How do you grip a surface where small alanines lie among bulky hydrophobic side chains, bordered by charges and exposed backbone? The greasy parts need covering, while any polar group that loses its water needs a new partner. This is the problem that a site on the minor tail protein poses for an 86-residue minibinder.

The target, possibly one domain of the full protein: MAGAADAFKIAAVEAIGALGGLISLHSGDPGTTGANEISGGSYSRLTTTWGSGAIVSGGPNNGKARIVGSTLQFNVPGGTSISYYSVRASNGTFLYARPLTPGVTLNADGVVDVTPEHVYDLETS

The starting binder: SLKEVEEIVEDILNNPYTKEEVKEIADETAKKYGSSEKAFMAKFLIERAWARRNVEDGESITVEINFGGITAPFTYTKEDFEGEDQ

The predicted pose of the binder on its target:
Amino acid sequence: MAGAADAFKIAAVEAIGALGGLISLHSGDPGTTGANEISGGSYSRLTTTWGSGAIVSGGPNNGKARIVGSTLQFNVPGGTSISYYSVRASNGTFLYARPLTPGVTLNADGVVDVTPEHVYDLETS
Amino acid sequence: SLKEVEEIVEDILNNPYTKEEVKEIADETAKKYGSSEKAFMAKFLIERAWARRNVEDGESITVEINFGGITAPFTYTKEDFEGEDQ
């Protein structure tokens, strides 16, 4: 019973991962176009490698499918706040955005670690 | 909602919709999620249901999903659905 529903949910998150893995960082809500991308210093977009989808055990997402990308280490200039990341197709086309929780504010140049993820979570109406 | 997509999937699995009809159903359902990745998930699951119903042994079906200005192809064989007949 759970296995059939699980395979269905896993297929969905793996399909989302297959759309792209190029990650950008943003100082505000990227909207539907990728607005508010940070710039400067040695910042550049980085590509994550998505793992296999799996069912979450425990916590608020218990029983939902989740896919996790490899952790990325972004060079970020000082004086920068980061509150979102975006996932893009390999050609740079914006696909969707995710909030960073918690967000990060840097006083000096530094490295920000981002582990992208997606959870199968179609809202109930 | 999740239940609505699952109900649509069940309907497609049990009825002889054409590929074009299923694309219309997918597009209509996805509108409820705007231009988010949830819209993509709805299209993916709905069109995948059509492929599951229609793919034959030794053959493959490719479905193309348009999202965010890209077209994402997904190719299915009968083996891809083994384990979902529970």

All the structures and binding changes here are computed predictions, not laboratory observations.

## Mutant 1: S35->Q

We begin in a binder loop, where S35 only grazes the target's T32. With glutamine, the design is predicted to bind better. Q35 hydrogen-bonds to the backbone of target L95, which serine is probably too short to reach, and binder E6 gains a hydrogen bond to target Y120. This becomes the working design, on which the next swaps are made.

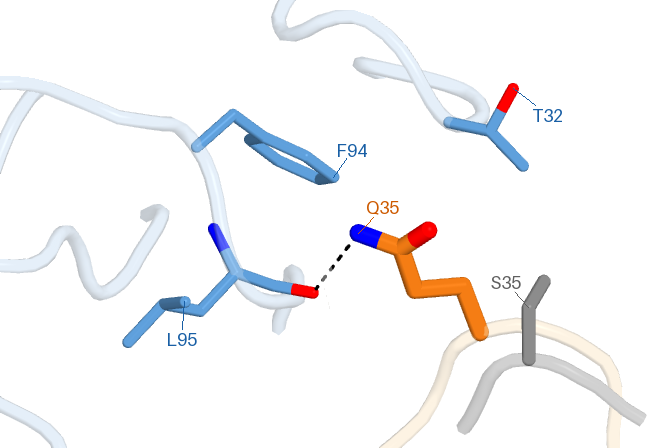
S35->Q near target T32, F94 and L95, with the old side chain gray, the new one orange and the target's residues blue. Throughout, dashed lines are the polar contacts of just the one model drawn; only those that persist from model to model count as bonds in the text.

## Mutant 2: M41->A/L45->F

In the binder's third helix, M41 touches target A12, I16 and Y120, while L45 touches F8, A12 and Y120. Swap both, and predicted affinity is far lower. A41 hardly reaches Y120, whereas F45 keeps leucine's partners. A cavity or a crowded ring could be responsible; this pair cannot tell us which.

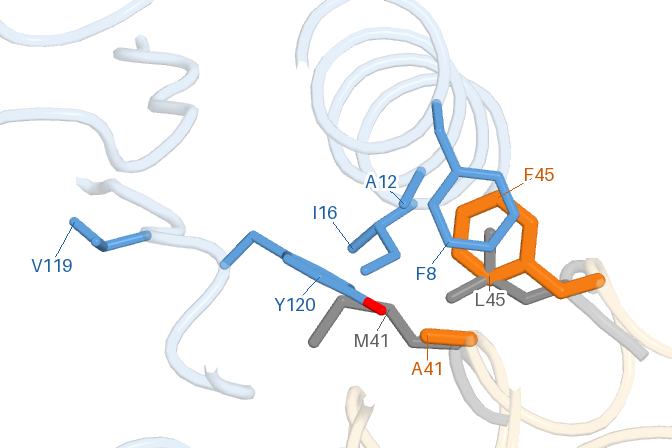
M41->A/L45->F against target F8, A12, I16 and Y120.

## Mutant 3: F67->A

F67, on the binder's first strand, rests against target L19 and L95. The alanine mutant scores far below the working design. A67 has no lasting contact, and the hydrogen bonds from binder E6 and Q35 disappear. The ring probably anchors this side of the interface.

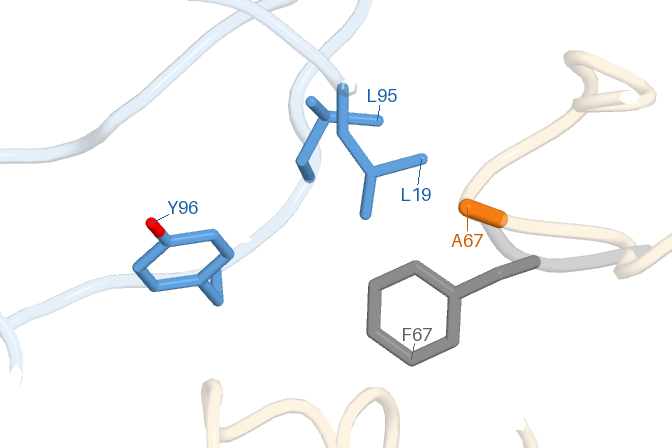
F67->A beside target L19, L95 and Y96.

## Mutant 4: L2->M

In the binder's first helix, L2 leans on target L122. With methionine, the modelled interface improves. M2 lies against target Y120, and binder I70 picks up target L19. The flexible, sulfur-bearing chain may fit the aromatic ring better. We carry this swap forward.

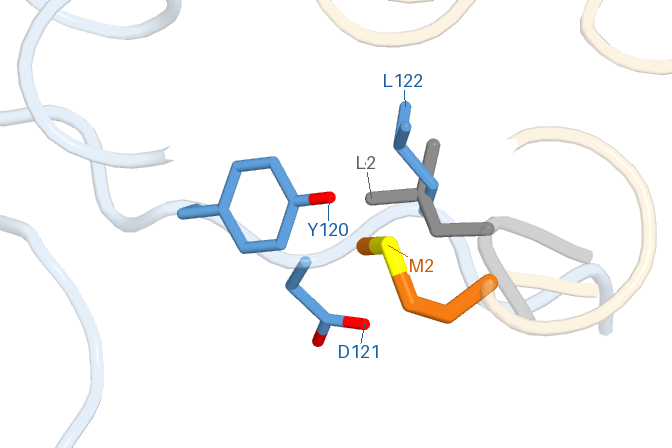
L2->M near target Y120, D121 and L122.

## Mutant 5: E37->Q

E37, in the binder's third helix, touches target I16 and Y96 and forms a salt bridge with R98. Removing its charge leaves predicted affinity about the same. Q37 touches all three, plus H118, so packing may make up for the missing bridge. We keep glutamate.

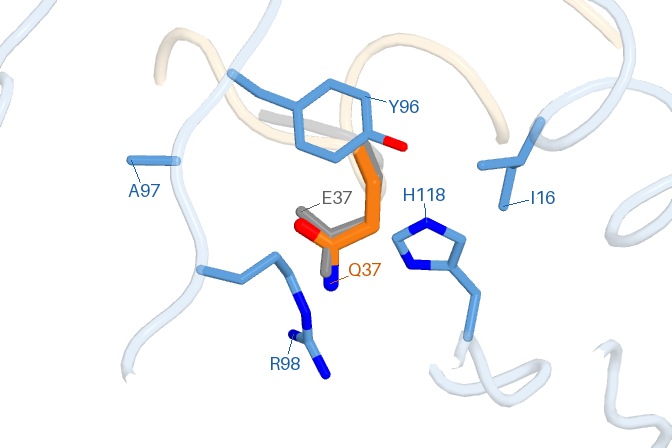
E37->Q among target I16, Y96, R98 and H118.

## Mutant 6: L45->V

Now we shorten binder L45, which spans target F8, A12 and Y120. The mutant scores about level with the working design. V45 reaches only F8, but binder E6 trades its Y120 hydrogen bond for a salt bridge with target K9, among other shifts that may compensate. Leucine stays.

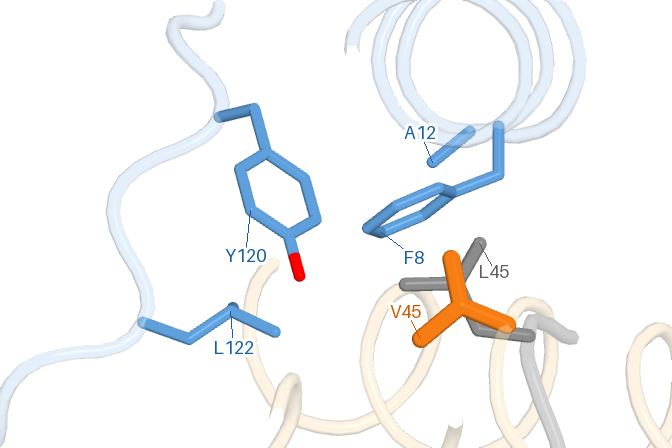
L45->V facing target F8, A12 and Y120.

## Mutant 7: R48->I

One helical turn along, binder R48 lies against target A11. The isoleucine version is expected to be a much weaker binder. I48 contacts target F8 instead, while binder V9 loses F8 and binder E84 loses target A7. The branched side chain may disturb its neighbours' packing.

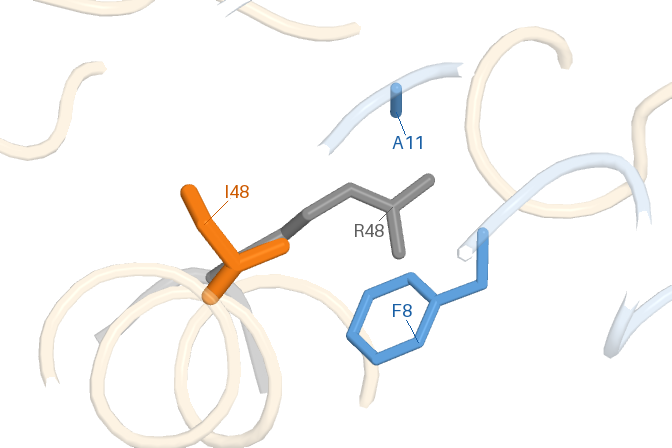
R48->I beside target F8 and A11.

## Mutant 8: Q86->I

The binder's last residue, Q86, brushes target M1 and A4. With isoleucine, predicted binding is essentially unchanged. I86 reaches target F8 and binder D85 meets target A4, but contacts from a presumably mobile tail may be worth little. The swap is not kept.

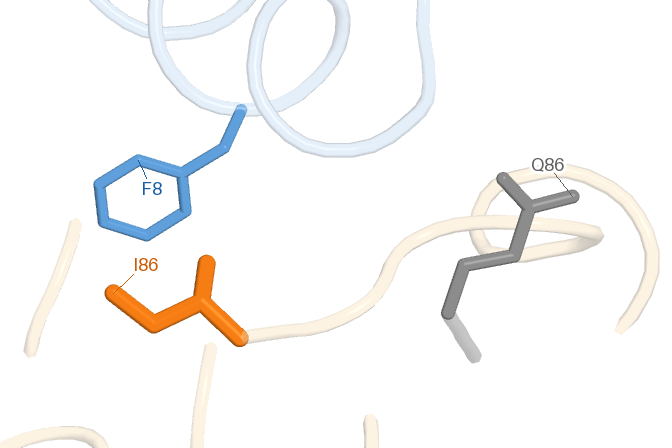
Q86->I near target F8, with the old binder overlaid on the new pose.

## Mutant 9: E37->R

What if we reverse the charge of binder E37, the salt-bridge partner of target R98? The modelled interface deteriorates sharply. R37 touches the same residues that glutamine does, but brings a positive charge close to R98. Since a neutral side chain is tolerated, repulsion is the likely cause, perhaps with added bulk.

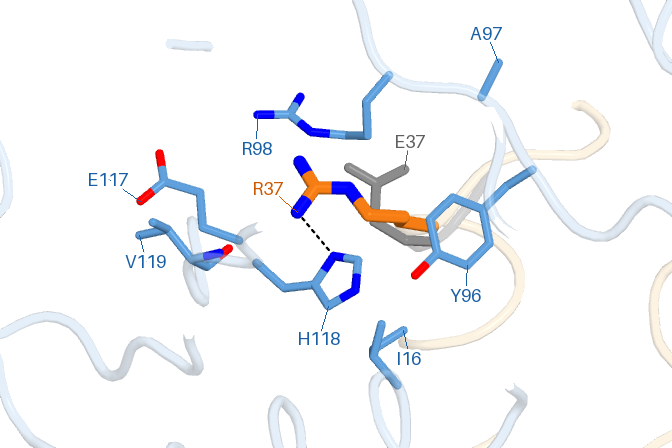
E37->R among target I16, Y96, R98 and H118.

## Mutant 10: M2->W/M41->L

Binder M2 touches target Y120, and M41 now covers target A12, I16, Y120 and L122. The double mutant is predicted to bind far worse. W2 shifts to L122, L41 loses L122, and binder E6 and V9 lose their holds on Y120 and F8. Either new shape might upset the local fit.

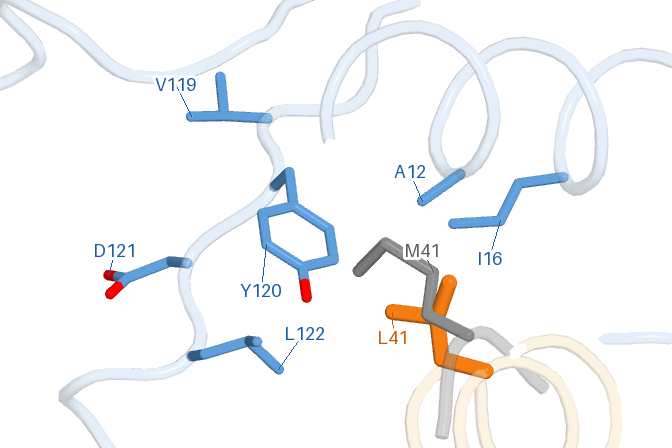
The M41->L swap near target A12, I16, Y120 and L122.

## Mutant 11: S1->H

The binder's first residue, S1, has no consistent target contact. Histidine makes no appreciable difference to predicted affinity. It finds no partner either, which probably explains the result, and we keep serine.

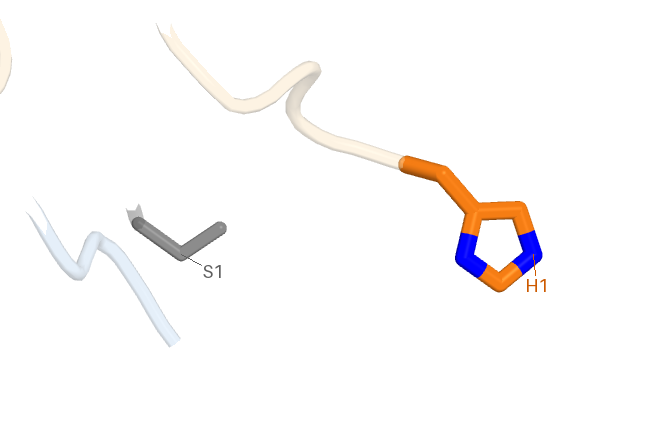
S1->H, with the old binder overlaid on the new pose and no target residue near enough to draw.

## Mutant 12: F67->Y

Here we add a hydroxyl to binder F67, the ring against target L19 and L95. This mutant scores below the working design. Y67 keeps both contacts and even hydrogen-bonds to the L95 backbone. That bond may not repay the cost of stripping water from the hydroxyl.

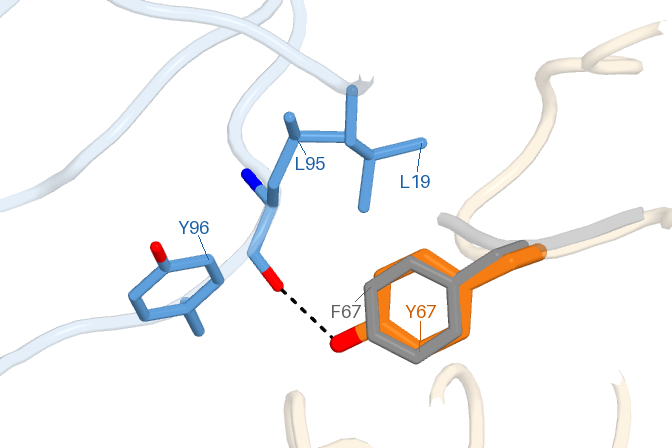
F67->Y beside target L19, L95 and Y96.

## Mutant 13: V5->M

V5, in the binder's first helix, touches target L122. With methionine, predicted affinity is lower. M5 still meets only L122, and although binder K32 gains target T124, the neighbouring E6 loses its bond to target Y120. The longer chain may crowd this corner.

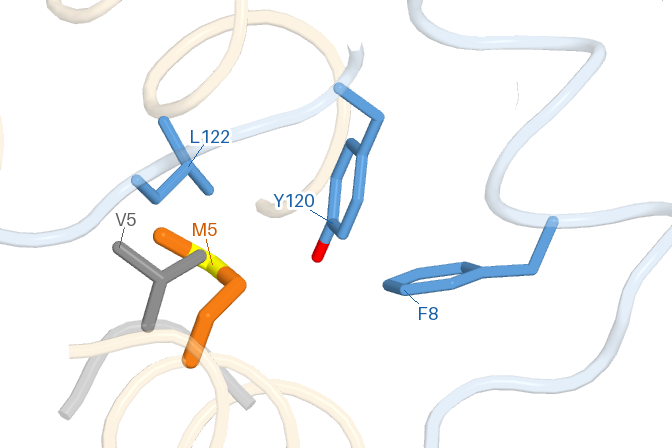
V5->M near target F8, Y120 and L122.

## Mutant 14: E84->Y

In the binder's fourth helix, E84 rests on target A7. Tyrosine is expected to make a far weaker binder. Y84 covers both A7 and F8, but binder E6 loses its Y120 bond and binder I70 loses target A89. Making room for the ring may shift the wider interface.

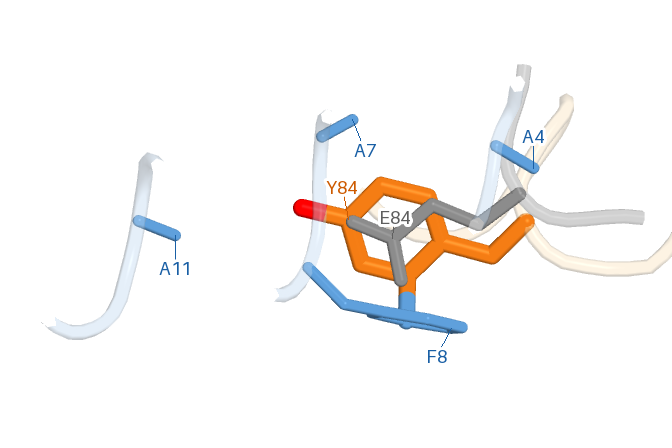
E84->Y against target A4, A7, F8 and A11.

## Mutant 15: Q35->S/L45->A

Binder Q35 touches target T32 and bonds to the L95 backbone; binder L45 covers target F8, A12 and Y120. When both shrink, the modelled interface deteriorates greatly. S35 loses the bond, and A45 makes no sustained contact. Both losses plausibly matter, though we cannot apportion them.

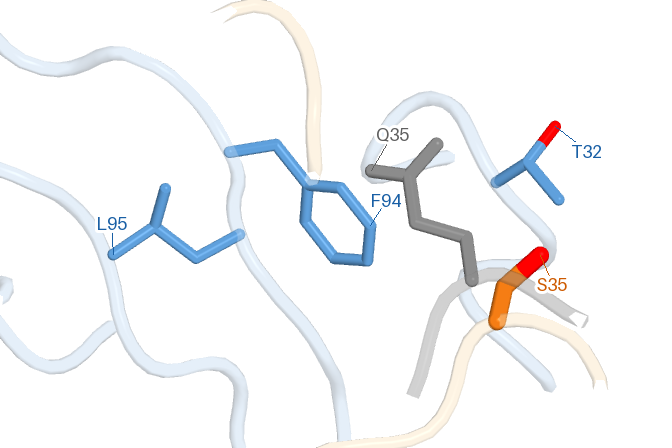
The Q35->S swap near target T32, F94 and L95.

## Mutant 16: K38->E

K38, in the binder's third helix, touches target L122 and hydrogen-bonds to the backbone of E123. The glutamate mutant is predicted to bind worse. E38 retains L122 but cannot donate that bond, and its charge may sit poorly near the target's acidic D121 and E123.

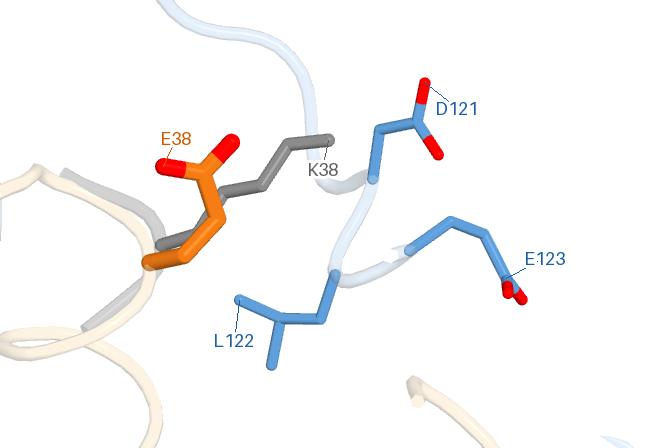
K38->E beside target D121, L122 and E123.

## Mutant 17: L45->F

We return to binder L45, against target F8, A12 and Y120, and try phenylalanine alone. Predicted affinity is much lower. F45 trades Y120 for L122, while binder E6, V9 and E84 all lose contacts. Given that valine is tolerated, the ring is probably too large. So we cannot pin the second mutant's result on M41->A.

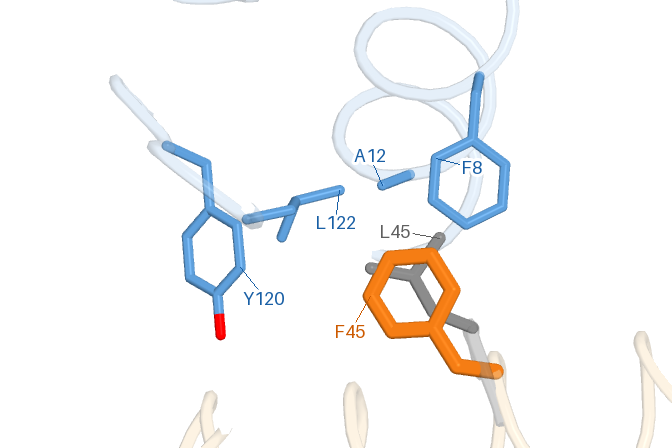
L45->F facing target F8, A12, Y120 and L122.

## Mutant 18: E7->A/E84->D

E7, in the binder's first helix, has no regular target partner, while binder E84 touches target A7. Together these swaps score above the working design, and both are kept. The new alanine makes no steady contact, D84 only skims target A5, A7 and F8, and binder E37 gains target H118. These contacts do not readily explain the gain, and neither swap can take the credit alone.

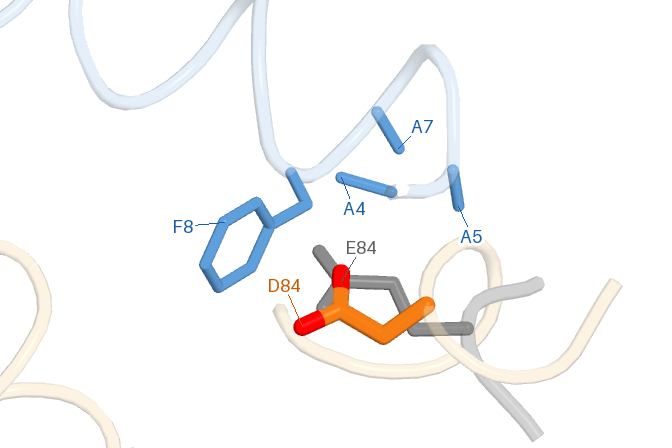
The E84->D swap near target A4, A5, A7 and F8.

## What the target wants

The best design overall carries L2->M/E7->A/S35->Q/E84->D. It is predicted to bind far better than the start, with a confidently modelled interface.

Its sequence: SMKEVEAIVEDILNNPYTKEEVKEIADETAKKYGQSEKAFMAKFLIERAWARRNVEDGESITVEINFGGITAPFTYTKEDFEGDDQ

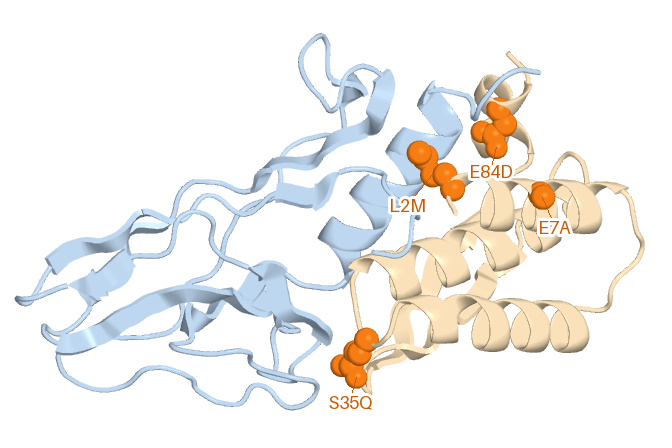
The final complex, with the target pale blue, the binder pale orange and the side chains changed from the start as orange spheres.

The predictions favor a closely fitted hydrophobic centre. Binder F40, M41, F44 and L45 cover the target helix from F8 to L19, helped by V9 and F74, while F67 and I70 cover target L19 and L95. Several of these are never swapped, so their roles rest on contacts alone. Position 67 prefers phenylalanine to alanine or tyrosine, and position 45 accepts leucine or valine. Near target Y120 and L122, methionine is favored at binder position 2 and valine at 5.

Around the rim, the predictions favor side chains that reach the target's backbone: glutamine at 35 for L95, and lysine at 38 for E123. Binder position 37 can be acidic or neutral beside target R98. The hydrogen bond from binder E6 to target Y120 vanishes in many lower-scoring mutants, although L45->V does about as well without it.

They disfavor arginine at 37, glutamate at 38, isoleucine in place of R48, and the aromatic rings tried at 45 and 84. On this surface, a new contact seems worth having only if the surrounding fit survives it.